# Reading a nanobody interface with a Streptomyces LexA family protein

The target, a LexA family protein from Streptomyces, has this sequence: MVRSKHDYLTANQQQLLRGIRQWIAEHGEAPTVKELTECGPLNSQSSVHYQLRELEAKGAIVRERYTARGIRLR

The starting binder is a 124-residue nanobody: QVQLVESGGGLVQAGGSLRLSCAASRRISSLHAMAWFRQAPGKEREFVAKIKIGMAYTTYGDSVKGRFTISRDKGKNTVYLQMDSLKPEDTAVYYCAAAERPNHGTGPEDFDYWGQGTQVTVSS

Predicted complex (target, then binder):
Amino acid sequence: MVRSKHDYLTANQQQLLRGIRQWIAEHGEAPTVKELTECGPLNSQSSVHYQLRELEAKGAIVRERYTARGIRLR
Amino acid sequence: QVQLVESGGGLVQAGGSLRLSCAASRRISSLHAMAWFRQAPGKEREFVAKIKIGMAYTTYGDSVKGRFTISRDKGKNTVYLQMDSLKPEDTAVYYCAAAERPNHGTGPEDFDYWGQGTQVTVSS
Repeated sequence: MVRSKHDYLTANQQQLLRGIRQWIAEHGEAPTVKELTECGPLNSQSSVHYQLRELEAKGAIVRERYTARGIRLR
Repeated sequence: QVQLVESGGGLVQAGGSLRLSCAASRRISSLHAMAWFRQAPGKEREFVAKIKIGMAYTTYGDSVKGRFTISRDKGKNTVYLQMDSLKPEDTAVYYCAAAERPNHGTGPEDFDYWGQGTQVTVSS
């Protein structure tokens, strides 16, 4: 088993990434920031935006511009 | 309206394990969260565990953290509580609860629907 870059991630980042993976598996599309805020560990959209930016910077996700459901797992 | 039915309660010796189930009368994907609470005789209802259905995000009460695990099975409209390393102070009636609208709370007031409870008794 390959050690993943998830060993870099904070606990909140790991939880958020797992939640995104679960959502995509069950819905067939990415969650919106609103859905992440409602269903995840973070209580504000600004906190979600910050953590998504961090996940993207760490290479865990890619975000398509101008798309509400643009999160893609790496 | 959602009906919740708990099962799996019983008598167990300290150090043992039990698994509780809560079956919902409709798809749990339409619910924001489900939770377990417990009430011992003479005490107020205590938060045990909550799961936000959409992303399976879990929260635990301090007294059960590390010993209890909440999980969900969307295909069976069921939420589970795995209880390990049980102690006599875990003796209580355990209630399943559900919230339809988003919230970040863990109090009884944050849940709209309640089951009738299942008894868990842990002998010393």

Numbering is sequential along each chain, without an antibody scheme. Nothing here is measured: structures and outcomes alike are computed predictions.

The target site spans helical residues from Q15 to E26 and E35 to C39, plus loop residues P31 and G40 to N43. The binder meets it with CDR2 (K52, M55, Y57), CDR3 (P102, H104) and the framework (R72, K74). Edits are always to the binder, and each mutant is compared with the current lead, initially the starting design.

## Mutant 1

Q: Assume M55->L/Y57->S is introduced. Is binding predicted to drop?

A: Yes, it is. In the lead, M55 nestles among target G19, W23, P31, L36 and C39, while Y57 covers Q15, G40 and P41. The mutant cannot be placed reliably, perhaps because leucine fits differently and serine covers little surface.

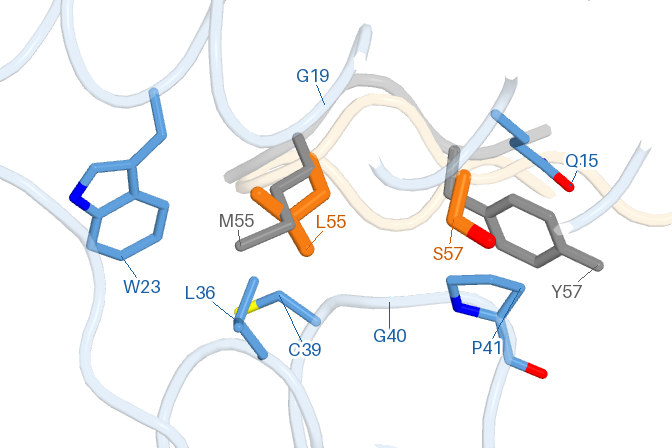
M55->L/Y57->S near target W23, L36 and P41, with old side chains gray, new ones orange and target residues blue. Only one of the repeated predictions is pictured each time, with dashes for its possible hydrogen bonds; the text follows the consensus of the predictions, so the two can differ.

## Mutant 2

Q: Suppose M55->I/P102->V is present. Is the binder predicted to be poorer?

A: Yes, poorer. I55 trades target P31 for G40, and V102 meets target E38 as proline does. Binder K52 loses its hydrogen bond to the E38 backbone. Branched isoleucine may fit less well than flexible methionine, though either edit could be responsible.

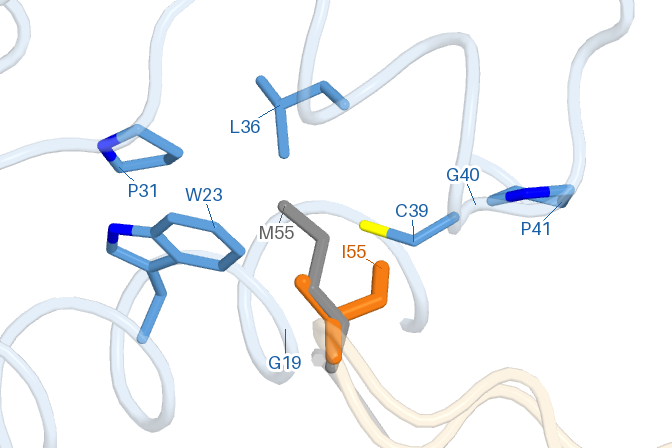
M55->I near target G19, W23, L36 and C39.

## Mutant 3

Q: True or false: K52->L/Y57->H strengthens predicted binding.

A: False; it weakens. K52 touches target C39 and hydrogen-bonds to the backbone of E38 and G40. Leucine's side chain cannot donate such bonds, and histidine is smaller and more polar than tyrosine. No trustworthy complex emerges.

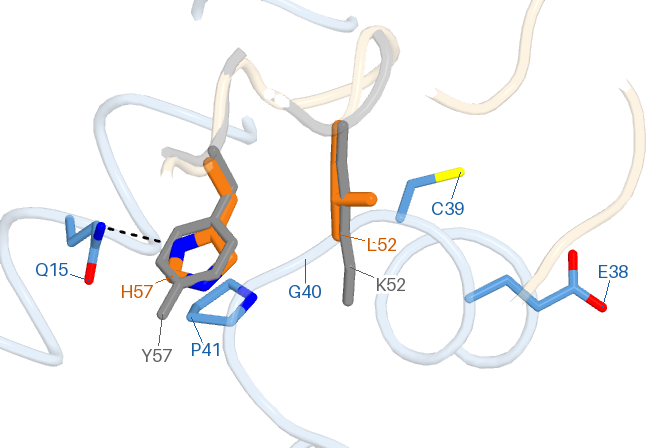
K52->L/Y57->H near target Q15, E38, G40 and P41.

## Mutant 4

Q: Does K52->H/Y57->N make a better binder in the model?

A: No, a far worse one, with no dependable placement. Histidine may not reach the backbone that lysine does, and asparagine offers target P41 little nonpolar surface.

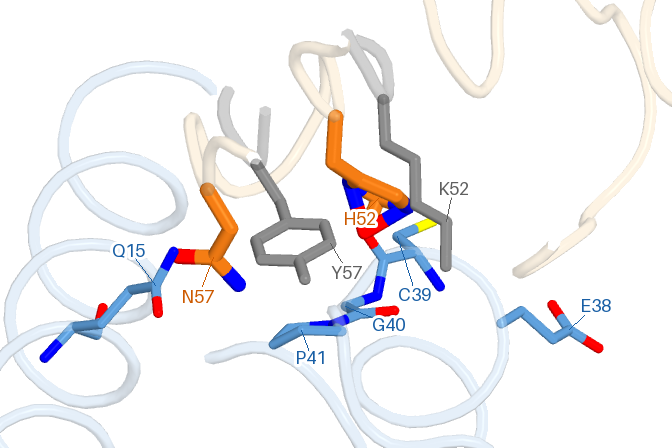
K52->H/Y57->N near target E38, C39, G40 and P41.

## Mutant 5

Q: Assume K52->M/A56->G is introduced. Is binding predicted to drop?

A: Yes, and the binder's position becomes uncertain. Methionine keeps much of lysine's length without its hydrogen-bonding amine. A56 has no lasting target contact, but glycine there could loosen CDR2.

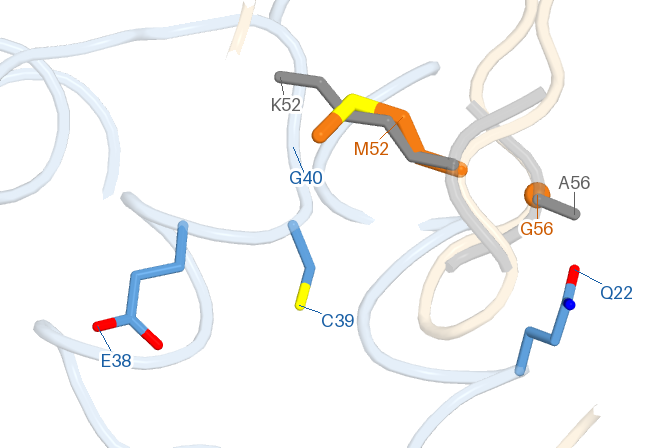
K52->M/A56->G near target Q22, E38, C39 and G40.

## Mutant 6

Q: Suppose M55->W/Y57->G is present. Is the binder predicted to be poorer?

A: Yes, much poorer, with no reliable docking. Tryptophan may crowd the space between target W23 and L36, while glycine removes the ring covering P41.

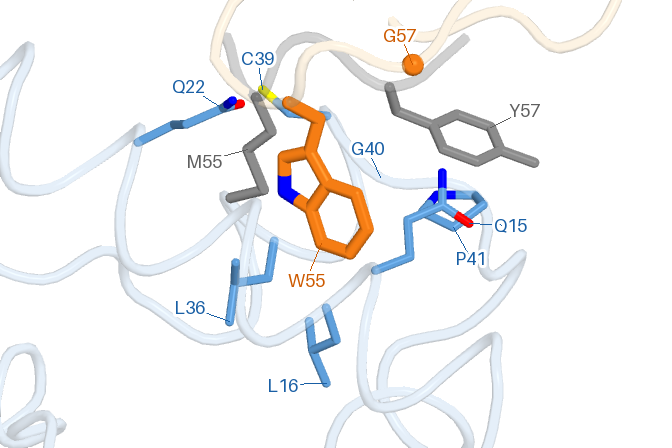
M55->W/Y57->G near target Q15, L36, C39 and P41.

## Mutant 7

Q: True or false: Y57->E/P102->V strengthens predicted binding.

A: False; it weakens sharply, leaving the complex ill-defined. A carboxylate probably suits the uncharged target G40 and P41 badly, and valine gives up proline's restraint on CDR3.

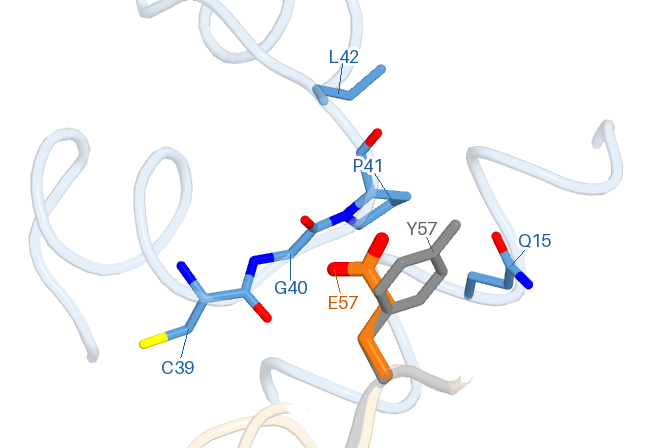
Y57->E, laid onto the earlier design's pose, near target Q15, G40 and P41.

## Mutant 8

Q: Does H32->L/G54->L make a better binder in the model?

A: No, a far worse one. H32, in CDR1, only grazes target E38, and G54 just brushes W23, E26 and C39. The mutant finds no convincing position; leucine may need more room than 54 offers.

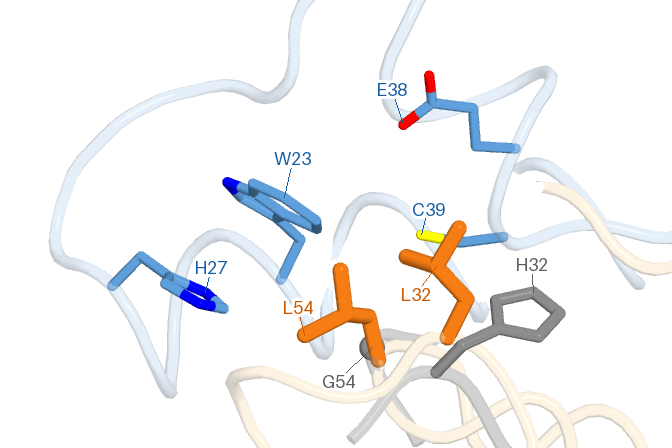
H32->L/G54->L near target W23, H27, E38 and C39.

## Mutant 9

Q: Assume K52->Y/G54->Y is introduced. Is binding predicted to drop?

A: Yes, it falls. Two large rings replace lysine and glycine near target C39. Crowding is plausible, but with the placement uncertain, neither tyrosine can be singled out.

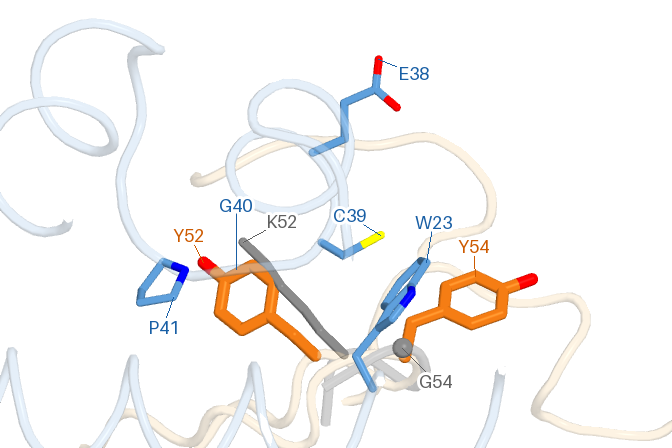
K52->Y/G54->Y near target W23, C39, G40 and P41.

## Mutant 10

Q: Suppose Y57->D/P102->E is present. Is the binder predicted to be poorer?

A: Yes, far poorer, with no credible complex. Aspartate swaps the ring over target P41 for a charge, and glutamate at 102 may repel target E38.

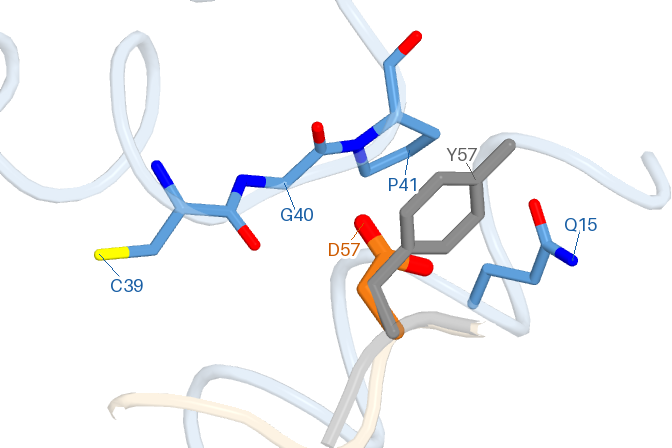
Y57->D, laid onto the earlier design's pose, near target Q15, G40 and P41.

## Mutant 11

Q: True or false: A33->S/Y57->F strengthens predicted binding.

A: True; it improves, and this mutant becomes the current lead. F57 keeps tyrosine's contacts with target Q15, G40 and P41, suggesting the hydroxyl is dispensable. CDR1 position 33 has no persistent contact either way. Binder H32 gains a hydrogen bond to the target E38 backbone as K52 loses one. The contacts do not clearly explain the gain.

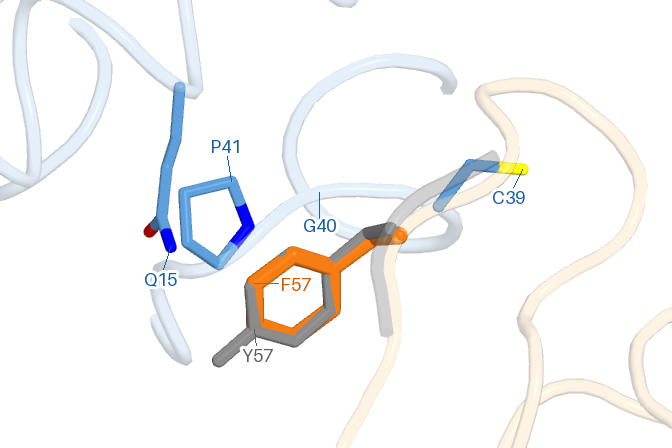
Y57->F near target Q15, C39, G40 and P41.

## Mutant 12

Q: Does K52->W/G54->A make a better binder in the model?

A: Yes, it does, and both edits join the current lead. W52 lies across target C39, G40 and P41 while keeping a hydrogen bond to the G40 backbone; tryptophan offers both a broad face and a donor. A54's methyl rests against W23 and C39, which glycine only skims. Binder F57 now also reaches target L16, G19 and L36. This extra packing probably outweighs the loss of binder R72's salt bridge to target E26.

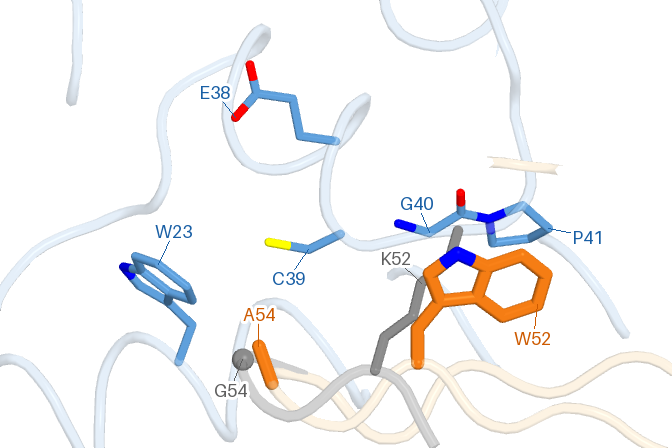
K52->W/G54->A near target W23, C39, G40 and P41.

## Mutant 13

Q: Assume H32->N/W52->T is introduced. Is binding predicted to drop?

A: Yes, steeply. N32 preserves the hydrogen bond to the target E38 backbone. T52 touches C39 and bonds to its backbone, but leaves G40 and P41. Binder F57 loses target L16, G19 and L36, hinting that tryptophan helps seat it.

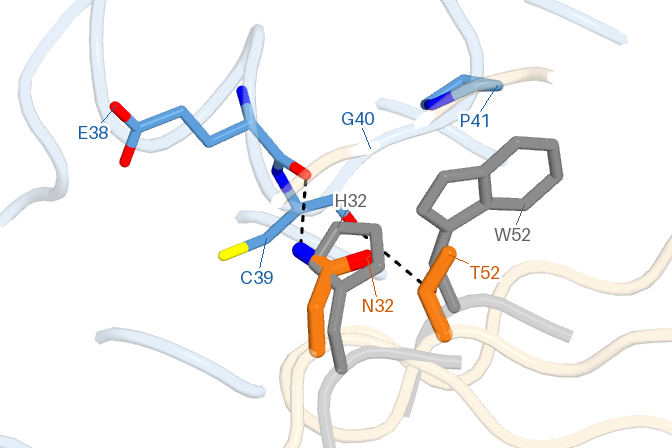
H32->N/W52->T near target E38, C39, G40 and P41.

## Mutant 14

Q: Suppose W52->L/P102->K is present. Is the binder predicted to be poorer?

A: Yes, much poorer. L52 still meets target G40 and P41 but loses C39 and the hydrogen bond, and binder F57 loses G19, L36 and C39. New hydrogen bonds, from K102 to the target G40 backbone and binder H104 to target N43, apparently cannot compensate.

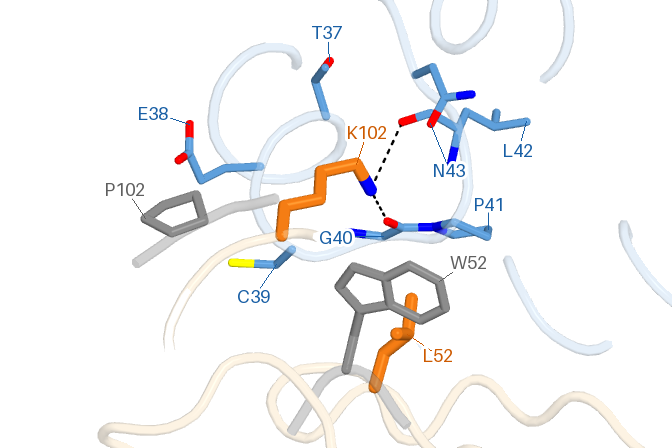
W52->L/P102->K near target E38, G40, P41 and N43.

## Mutant 15

Q: True or false: W52->L/F57->L strengthens predicted binding.

A: False; it weakens greatly. L52 again lacks target C39 and the G40 bond. L57 keeps Q15, G19 and P41 and picks up R18, but misses L16, L36, C39 and G40. Binder T58 and H104 lose hydrogen bonds, although R72's salt bridge returns. Hydrophobicity alone seems insufficient.

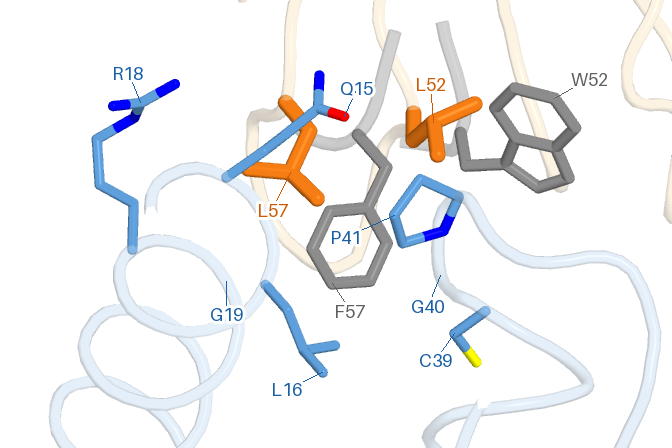
W52->L/F57->L near target Q15, R18, G19 and P41.

## Mutant 16

Q: Does H32->N/R101->K make a better binder in the model?

A: Yes, and it becomes the current lead. N32 bonds to the target E38 backbone as histidine does, CDR3 position 101 makes no sustained contact before or after, and binder F57 loses target C39. These contacts leave the gain unexplained. Since H32->N also appears in mutant 13, W52->T is the likelier cause of that decline.

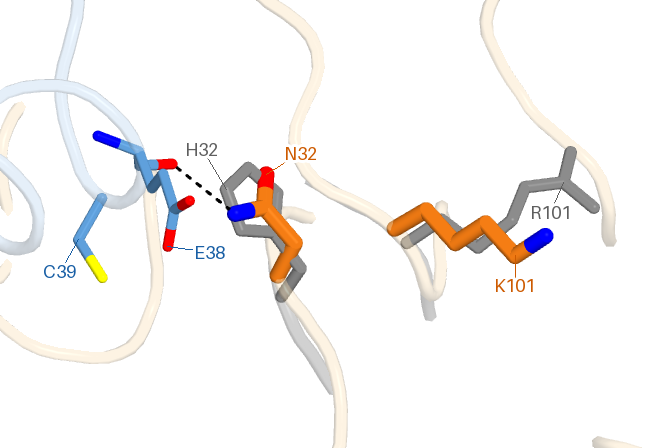
H32->N/R101->K near target E38 and C39.

## Mutant 17

Q: Assume M55->S/P102->R is introduced. Is binding predicted to drop?

A: Yes, heavily. S55 hydrogen-bonds to the target C39 backbone but gives up G19, W23 and L36, probably leaving a nonpolar hollow unfilled. R102 still touches target E38 and adds a bond to the N43 backbone, while binder H104 loses its hold on T37's backbone and on P41.

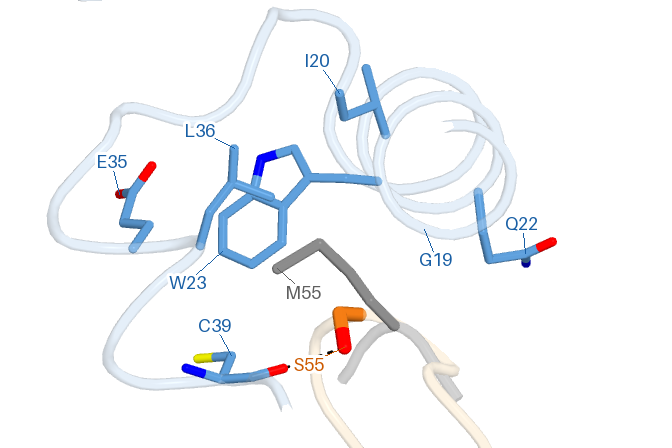
M55->S near target G19, W23, L36 and C39.

## Mutant 18

Q: Suppose W52->I/A54->G is present. Is the binder predicted to be poorer?

A: Yes, far poorer. I52 keeps only target C39, and G54 scarcely reaches W23 and C39. Binder F57 again loses target L16, G19 and L36. The regained R72 salt bridge and M55's contact with C39 do not appear to make up for that.

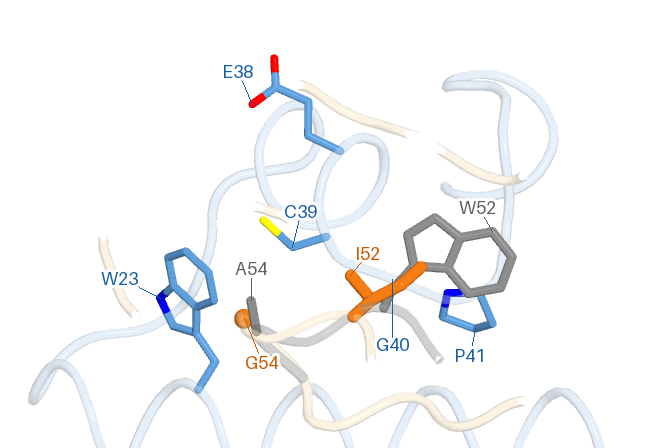
W52->I/A54->G near target W23, C39, G40 and P41.

## What this target wants

The overall best is mutant 16, carrying H32->N/A33->S/K52->W/G54->A/Y57->F/R101->K. It is predicted to bind far better than the start, with a confidently modelled interface.

Its sequence is: QVQLVESGGGLVQAGGSLRLSCAASRRISSLNSMAWFRQAPGKEREFVAKIWIAMAFTTYGDSVKGRFTISRDKGKNTVYLQMDSLKPEDTAVYYCAAAEKPNHGTGPEDFDYWGQGTQVTVSS

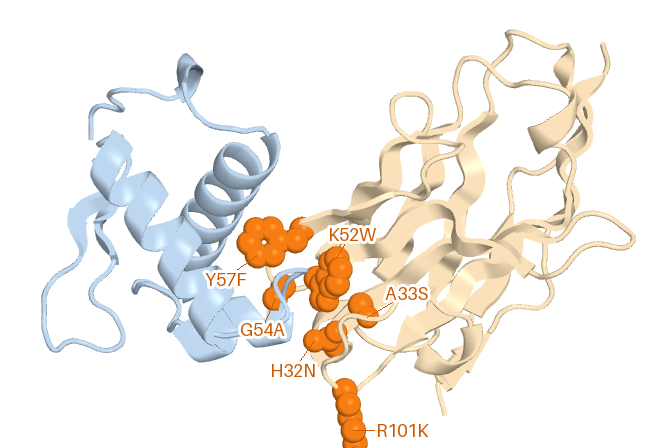
The final complex, with the target pale blue, the binder pale orange and side chains that differ from the start as orange spheres.

The predictions favor a nonpolar CDR2 core, though paired edits make each preference an inference. Binder 52 suits tryptophan, covering target C39 to P41 and bonding to the G40 backbone. Position 54 suits a small alanine against W23 and C39, and 55 a flexible methionine among G19, W23 and L36. Position 57 suits phenylalanine, spanning Q15, L16, G19, L36, G40 and P41.

Around this core, binder N32 bonds to the target E38 backbone, T58 to Q15, and H104 to the backbone of T37, G40 and L42. Binder K74 pairs with target E26, and P102 rests against E38.

The predictions argue against shrinking W52, adding bulk at 54, replacing M55 or P102, and putting small, polar or acidic residues at 57. Extra hydrogen bonds or salt bridges do not appear to repay lost core packing.